The target was a DUF1488 family protein from Burkholderia, possibly a single domain of it, with this sequence: MTKTSWEPAMSQGIEFVRKWDTTGDAVRFRVRVDGQDHDGRISHTALIFVSGQNPQTIDYGKAFSENLQKILEIVDWVIRRGAINPDGFWISERDVRRRP

The starting binder was a nanobody, numbered here sequentially along its chain: QVQLVESGGGLVQAGGTLKLSCAASGSIDYILWSAWYRQAPGKQRELVASIDGDGNTEYADSVKGRFTISKDNAENTLYLRMNSLKPEDTAVYYCKARIFSNYVIRSYWGQGTQVTVSS

The predicted pose of the binder on its target:
Amino acid sequence: MTKTSWEPAMSQGIEFVRKWDTTGDAVRFRVRVDGQDHDGRISHTALIFVSGQNPQTIDYGKAFSENLQKILEIVDWVIRRGAINPDGFWISERDVRRRP
Amino acid sequence: QVQLVESGGGLVQAGGTLKLSCAASGSIDYILWSAWYRQAPGKQRELVASIDGDGNTEYADSVKGRFTISKDNAENTLYLRMNSLKPEDTAVYYCKARIFSNYVIRSYWGQGTQVTVSS
Repeated sequence: MTKTSWEPAMSQGIEFVRKWDTTGDAVRFRVRVDGQDHDGRISHTALIFVSGQNPQTIDYGKAFSENLQKILEIVDWVIRRGAINPDGFWISERDVRRRP
Repeated sequence: QVQLVESGGGLVQAGGTLKLSCAASGSIDYILWSAWYRQAPGKQRELVASIDGDGNTEYADSVKGRFTISKDNAENTLYLRMNSLKPEDTAVYYCKARIFSNYVIRSYWGQGTQVTVSS
């Protein structure tokens, strides 16, 4: 058995810091992972999938807030897989579907 | 803010059975994942069994078929039933839980409980 095959890689802690009002197709937000701040975006299509809400009536800010536990889990997984760049990280619908 | 306390360890003869418990207390909205680890003297801590929020379980090959992880969501308690114990199962057993509360996800460890299996 190796630690990387079935033992999930996990931060010691992840904390939601804030979100911003957005333009375009995503919600922007900041998290703190093991004391380090990371800025990211989650696409509106990812929020539709996470929330299960109707795309025609969804309030994306509310969907983000109501699903914060799930979003933080996805962020933790995305960041630890090394999907980091100078402009921040991105959570797409594909990322939500692929999370183990 | 959250405290994990293990119990149920002790001395048992090979072939015997023990049931470990890990009670979580404090500010808990949701337990995302929890697990039992063990560490024998001079060895690295190893993941023994895990259970996620949906009830999906995973086991180390060395314990499959002998150990069963379970949880009681109402009591925030994690269990490990250990059957057919062998001397090589001797270790300090630790529980770990990853908990969401108050905009924070954080992992917590218990202090451990000793399991000793005599031949």

The site on the target combined a loop running through Trp6, Glu7, Met10, Ser11 and Gln12, a strand from Gly13 to Phe16, and a helical face bearing Leu68, Gln69, Leu72, Glu73 and Asp76. The nanobody's CDR3 paired with the strand through backbone hydrogen bonds and laid side chains against the helix. CDR1 reached the helix and the loop, while framework and CDR2 residues covered Trp6 and Glu7. All structures and binding outcomes here were computed, and none came from an assay. Each variant was compared with its parent, the best design up to that point.

F100Q, in CDR3, scored far below the starting design. Phe100 had rested against the target's Gln69 and Leu72, and with glutamine there the complex could not be modelled reliably. A flexible polar amide was probably a poor substitute for an aromatic ring over the helix's leucine.

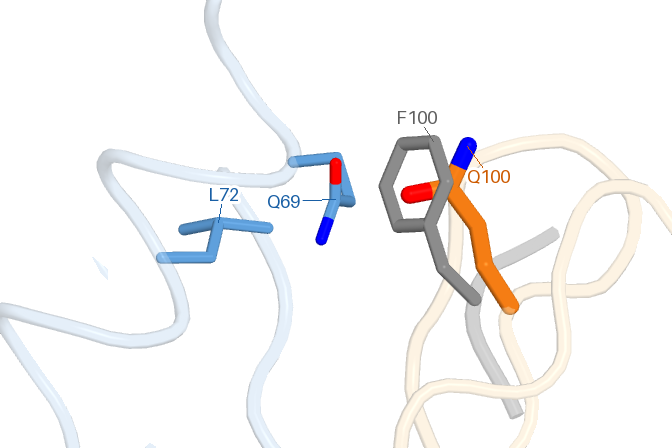
F100Q laid onto the parent's pose near Gln69 and Leu72, with the old side chain gray, the new one orange and target residues blue. Only one of the repeated predictions is pictured each time, with dashes for its possible hydrogen bonds; the discussion ignores those that don't recur across predictions.

I105F, also in CDR3, was a much poorer predicted binder. Ile105 had made a backbone hydrogen bond with the target's Ile14 while its side chain touched Ile14, Leu72 and Glu73, spanning strand and helix. The variant had no dependable pose. Since phenylalanine is also hydrophobic, the likely problem was fitting its ring into that space.

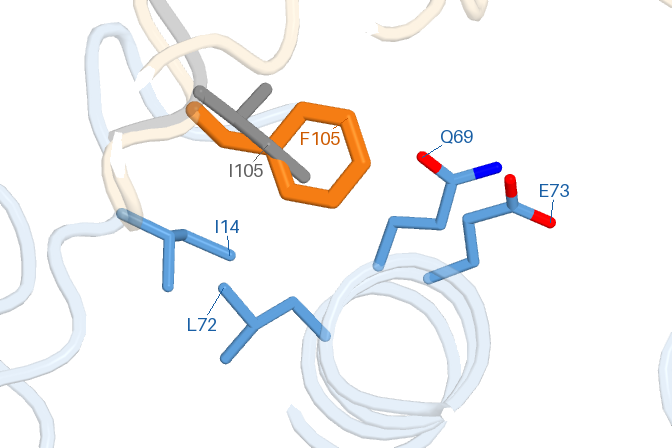
I105F among the target's Ile14, Gln69, Leu72 and Glu73.

Y103V was predicted to bind more tightly and became the parent. Like the tyrosine, this CDR3 valine paired its backbone with the target's Phe16 and lay against Phe16 and Leu68. Further along the loop, the binder's Ser107 gained a hydrogen bond to Gln12. Valine's branched beta carbon favors an extended backbone, so it may have steadied the strand pairing while still supplying enough nonpolar surface.

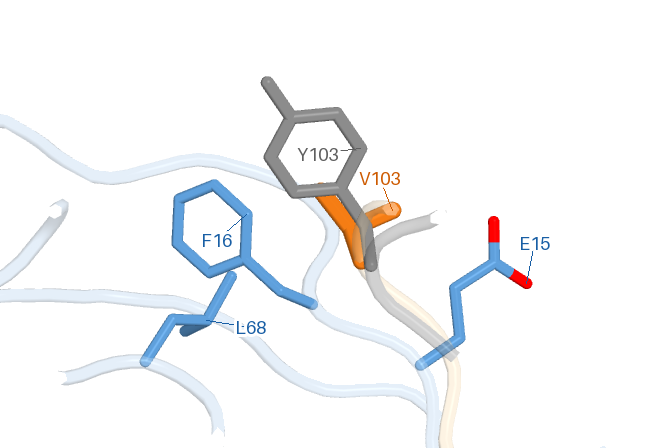
Y103V beside the target's Glu15, Phe16 and Leu68.

V103G was far inferior by the score, and no convincing complex emerged. Glycine removed the side chain that had met the target's Phe16 and Leu68. It also makes a backbone much more flexible, which could have loosened the pairing with Phe16.

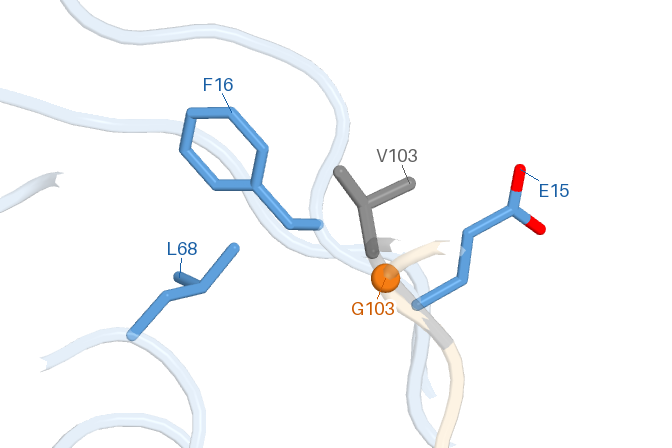
V103G with the target's Glu15, Phe16 and Leu68.

V104Y scored about level with the parent, which was retained. Both valine and tyrosine leaned on the target's Glu15, and the variant also showed contact between the binder's Phe100 and Leu72. Side chains alternate along a strand, so position 104 presumably faced away from the hydrophobic patch and had room for a ring.

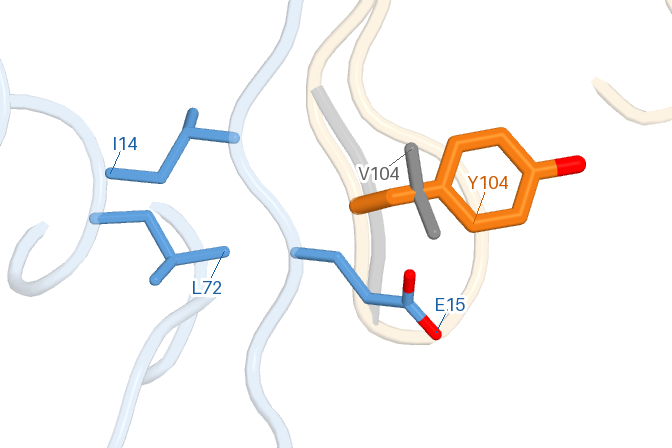
V104Y with the target's Ile14, Glu15 and Leu72.

V103Q was predicted to bind more weakly. Glutamine preserved the backbone bond to the target's Phe16 and the contacts with Phe16 and Leu68, and the binder's Phe100 again picked up Leu72. The contacts thus did not account for the drop, though a long polar side chain plausibly suited these nonpolar neighbors less well than valine.

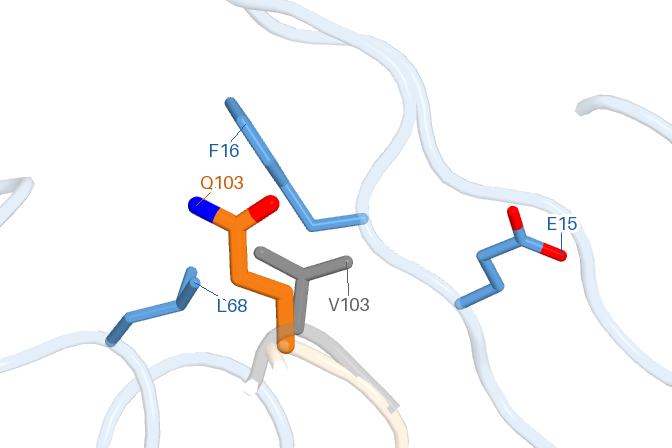
V103Q next to the target's Glu15, Phe16 and Leu68.

S50F/E58M/R98H scored far below the parent and yielded no trustworthy pose. In CDR2, Ser50 had only grazed the target's Trp6, while Glu58 had lain against it. Arg98 in CDR3 had done more, contacting Met10, hydrogen bonding to Ser11, including its backbone, and forming a salt bridge with Asp76. Histidine is shorter and mostly uncharged, so it could hardly have reproduced that network, but the two CDR2 replacements may also have contributed.

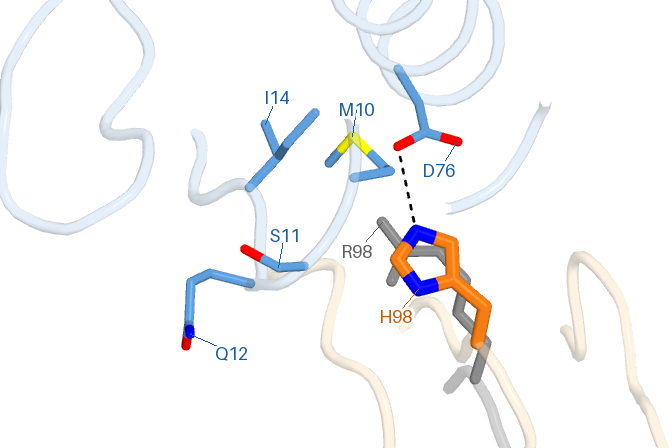
R98H with the target's Met10, Ser11, Gln12, Ile14 and Asp76.

S107D was predicted to be severely damaging. Ser107, toward the end of CDR3, had been hydrogen bonded to the target's Gln12, including backbone to backbone, whereas the aspartate variant could not be placed with any certainty. A carboxylate cannot donate hydrogen bonds, and its charge may have been unwelcome near the carbonyl oxygens of the target's loop.

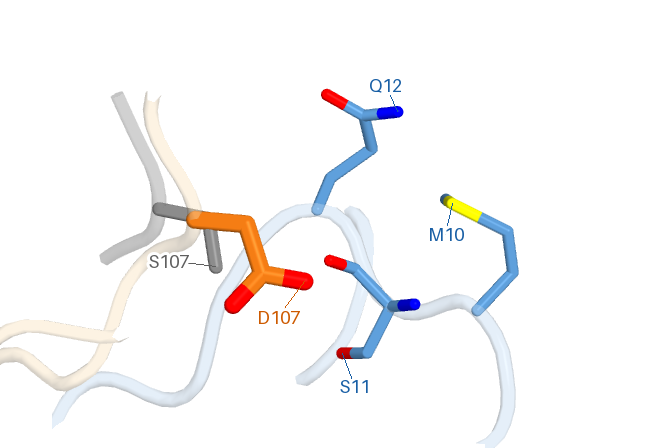
S107D near the target's Met10, Ser11 and Gln12.

S107N was a better predicted binder and was carried forward along with Y103V. Asparagine kept the backbone pairing with the target's Gln12. In place of serine's second bond to that residue, it packed against Gln12 and hydrogen bonded to the backbone of Ser11. Asparagine and aspartate are nearly the same shape, so their opposite outcomes suggested that this spot preferred a neutral side chain able to donate a hydrogen bond.

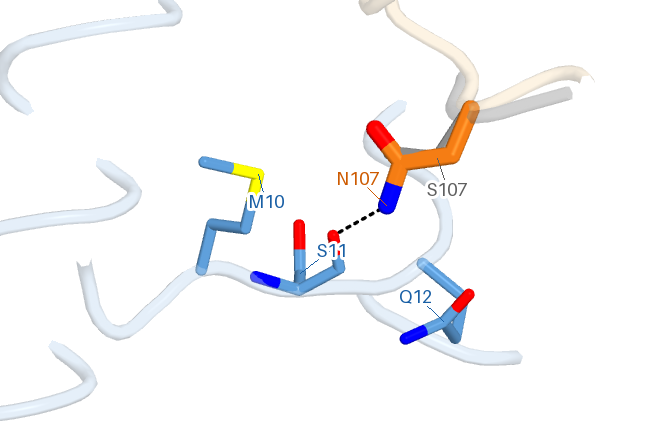
S107N near the target's Met10, Ser11 and Gln12.

V103E was predicted to bind far more weakly. Glutamate still made the backbone bond to the target's Phe16 and touched Phe16 and Leu68, but the binder's pose shifted. Placing a negative charge against nonpolar residues, close to the target's own Glu15, could explain why this cost more than the neutral glutamine had.

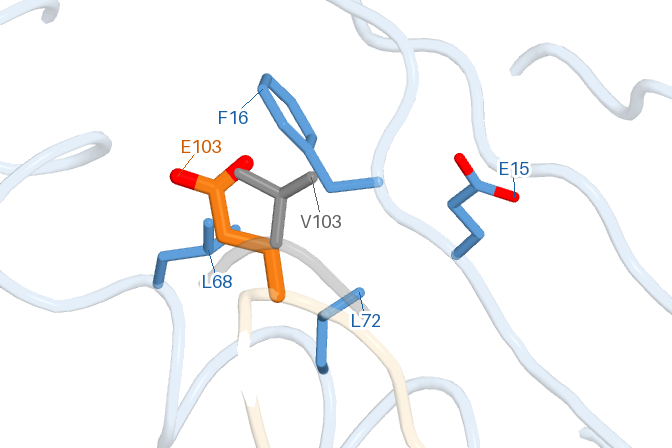
V103E with the target's Glu15, Phe16, Leu68 and Leu72.

F100W scored well below the parent, a large loss. Phenylalanine had covered the target's Gln69 and Leu72, and the tryptophan variant gave no reliable pose to compare with it. Aromatic character was conserved, so the larger ring may have been hard to seat in these particular surroundings.

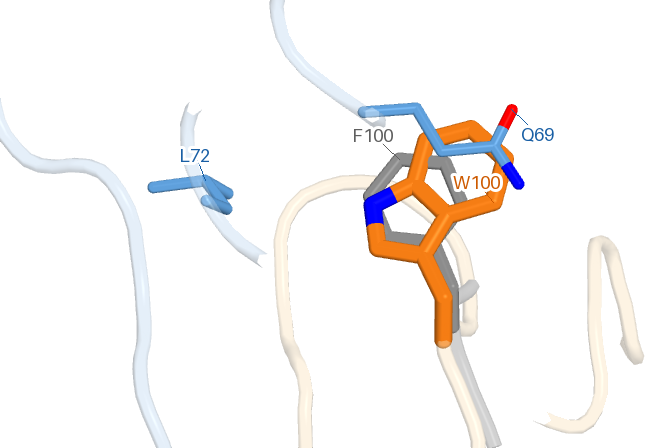
F100W beside the target's Gln69 and Leu72.

L32H/I105V/N107F was a far poorer predicted binder, with no well-defined complex. In the parent, Leu32 of CDR1 had contacted the target's Gln69 and Glu73, Ile105 had sat against Ile14 and Leu72, and Asn107 had bonded to Ser11 and Gln12. The replacements made the first more polar, shortened the second and stripped the third of its amide. Any or all of these could have been responsible.

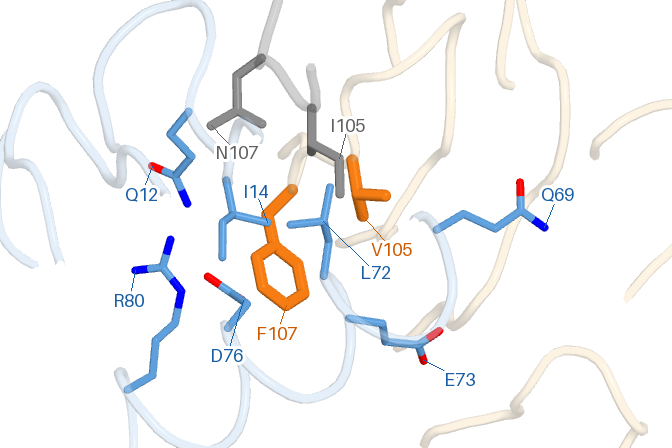
I105V and N107F with target residues including Gln12, Ile14, Leu72, Glu73 and Asp76.

G53S was predicted to be tolerated, leaving the score essentially unchanged, and the parent was kept. Neither glycine nor serine at this CDR2 position made lasting contact with the target, which fitted the lack of effect.

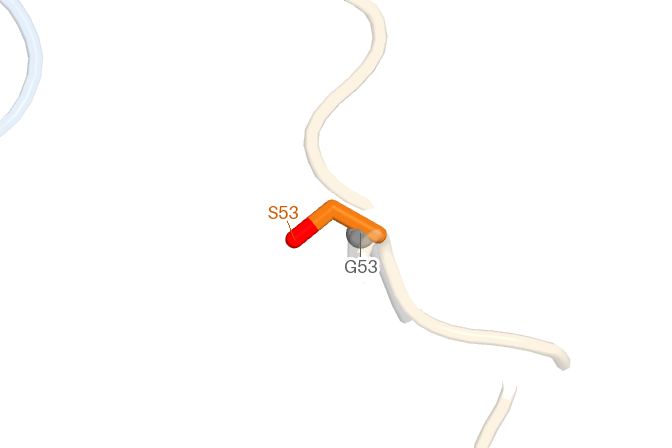
G53S, with no target residue close enough to be drawn.

V103L was inferior by the score. Leucine made the same backbone bond to the target's Phe16 and met the same Phe16 and Leu68 side chains, so the contacts offered no explanation. Hydrophobicity alone was evidently not enough. Of the residues tried here, only valine branched at the beta carbon, and its compact shape and strand preference may have set it apart.

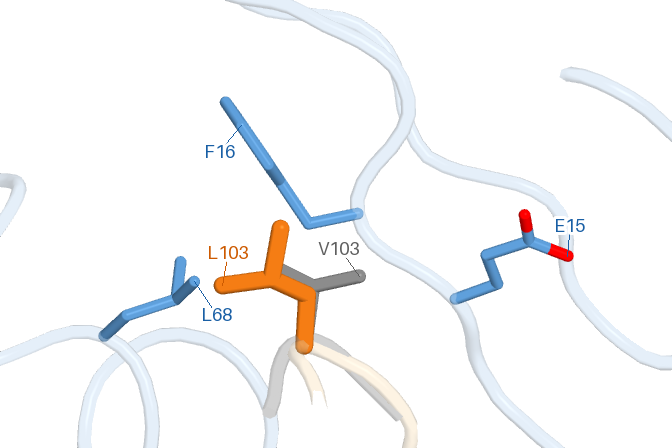
V103L against the target's Glu15, Phe16 and Leu68.

L32F, in CDR1, was predicted to bind more weakly. The ring reached the target's Gln69 and Glu73 just as leucine had, leaving no obvious cause for the loss. Perhaps this polar stretch of helix accommodated an aliphatic side chain more easily than a broad, rigid ring.

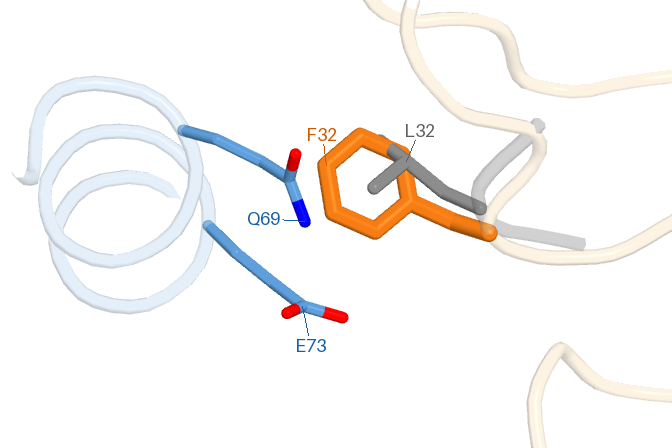
L32F beside the target's Gln69 and Glu73.

I105H was predicted to be highly damaging, and its binding mode remained unresolved. Isoleucine had paired with the backbone of the target's Ile14 and fitted against Ile14 and Leu72. Histidine brought polar atoms between those hydrophobic residues and, like phenylalanine before it, a flat ring where a branched aliphatic shape seemed to fit.

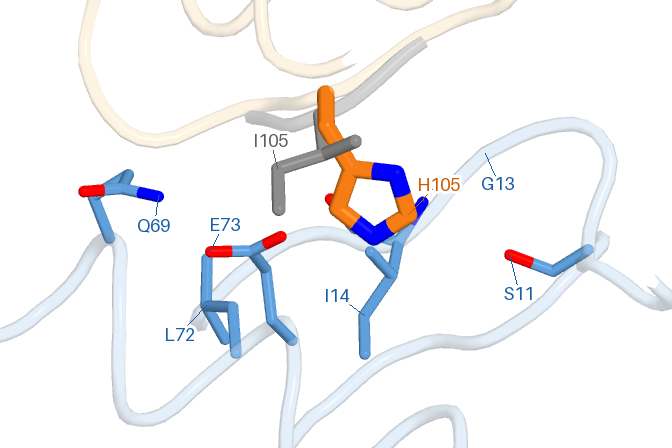
I105H laid onto the parent's pose, with target residues including Ile14, Gln69, Leu72 and Glu73.

Y30K/G53S/F100W scored far above the parent and replaced it. In CDR1, Tyr30 had packed against the target's Gln69, which Lys30 merely brushed. Ser53 remained out of steady contact. Trp100 kept Gln69 and Leu72 and extended to Leu68, covering more of the helix than phenylalanine had.

On this same parent, F100W alone had been very damaging by the score and G53S alone neutral, so the gain depended on context. Since residues 30 and 100 both bordered the target's Gln69, removing the tyrosine ring may have made room for tryptophan. Y30K was never tried alone, however, and no single replacement could be given the credit.

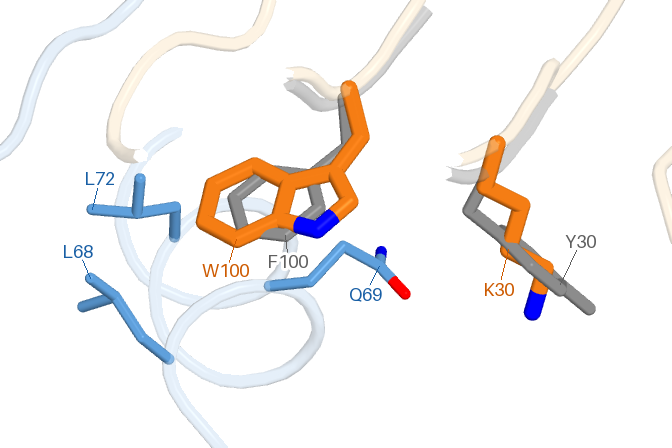
F100W and Y30K with the target's Leu68, Gln69 and Leu72.

S50H/I105V/R106G was far inferior by the score and produced no credible pose. Ser50 had been at the fringe of the target's Trp6, and Arg106 had only skimmed Gln12, Gly13 and Glu15, while Ile105 had engaged Ile14 and Leu72. Valine might have underfilled that space, and a neighboring glycine might have slackened the CDR3 strand. I105V had now appeared in two poorly scoring combinations, but its own effect was never isolated.

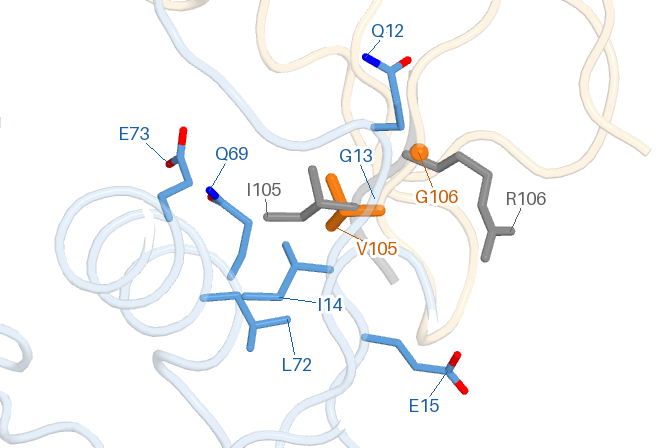
I105V and R106G laid onto the parent's pose, with target residues including Gln12, Gly13, Ile14, Glu15 and Leu72.

The best design overall carried Y30K/G53S/F100W/Y103V/S107N. It scored far above the start, with a confidently modelled interface, and had this sequence: QVQLVESGGGLVQAGGTLKLSCAASGSIDKILWSAWYRQAPGKQRELVASIDSDGNTEYADSVKGRFTISKDNAENTLYLRMNSLKPEDTAVYYCKARIWSNVVIRNYWGQGTQVTVSS

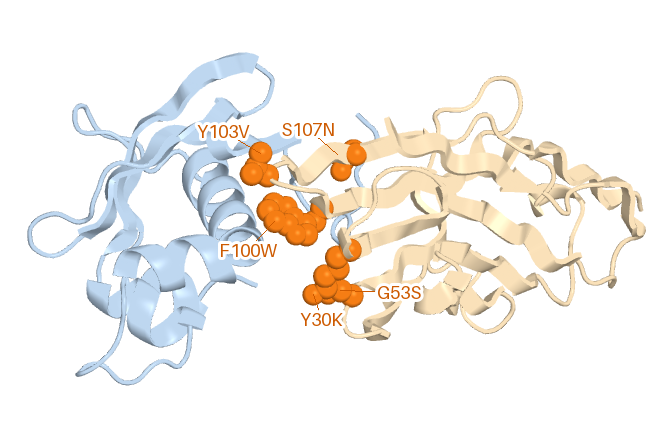
The whole final complex, with the target pale blue, the binder pale orange and the side chains that differ from the start as orange spheres.

Taken together, the predictions favored a CDR3 that ran along the target's strand, with binder residues 103, 105 and 107 pairing their backbones with Phe16, Ile14 and Gln12. Position 103 did best with a compact valine against Phe16 and Leu68, position 105 with isoleucine between Ile14 and Leu72, and position 107 with a neutral asparagine reaching the backbone of Ser11. Position 104 accepted either valine or tyrosine. Over the helix, the models preferred leucine at 32 and an aromatic residue at 100, with tryptophan advantageous only in the company of Lys30 and Ser53.

The best model also kept the binder's Arg98 linking Ser11 and Asp76, Trp33 on Pro8 and Met10, and Tyr37, Leu47 and Glu58 around Trp6 and Glu7, although none of these was varied alone. The predictions argued against negative charge at 103 or 107, glycine or longer side chains at 103, rings at 105, phenylalanine at 32, glutamine at 100, and tryptophan at 100 introduced by itself.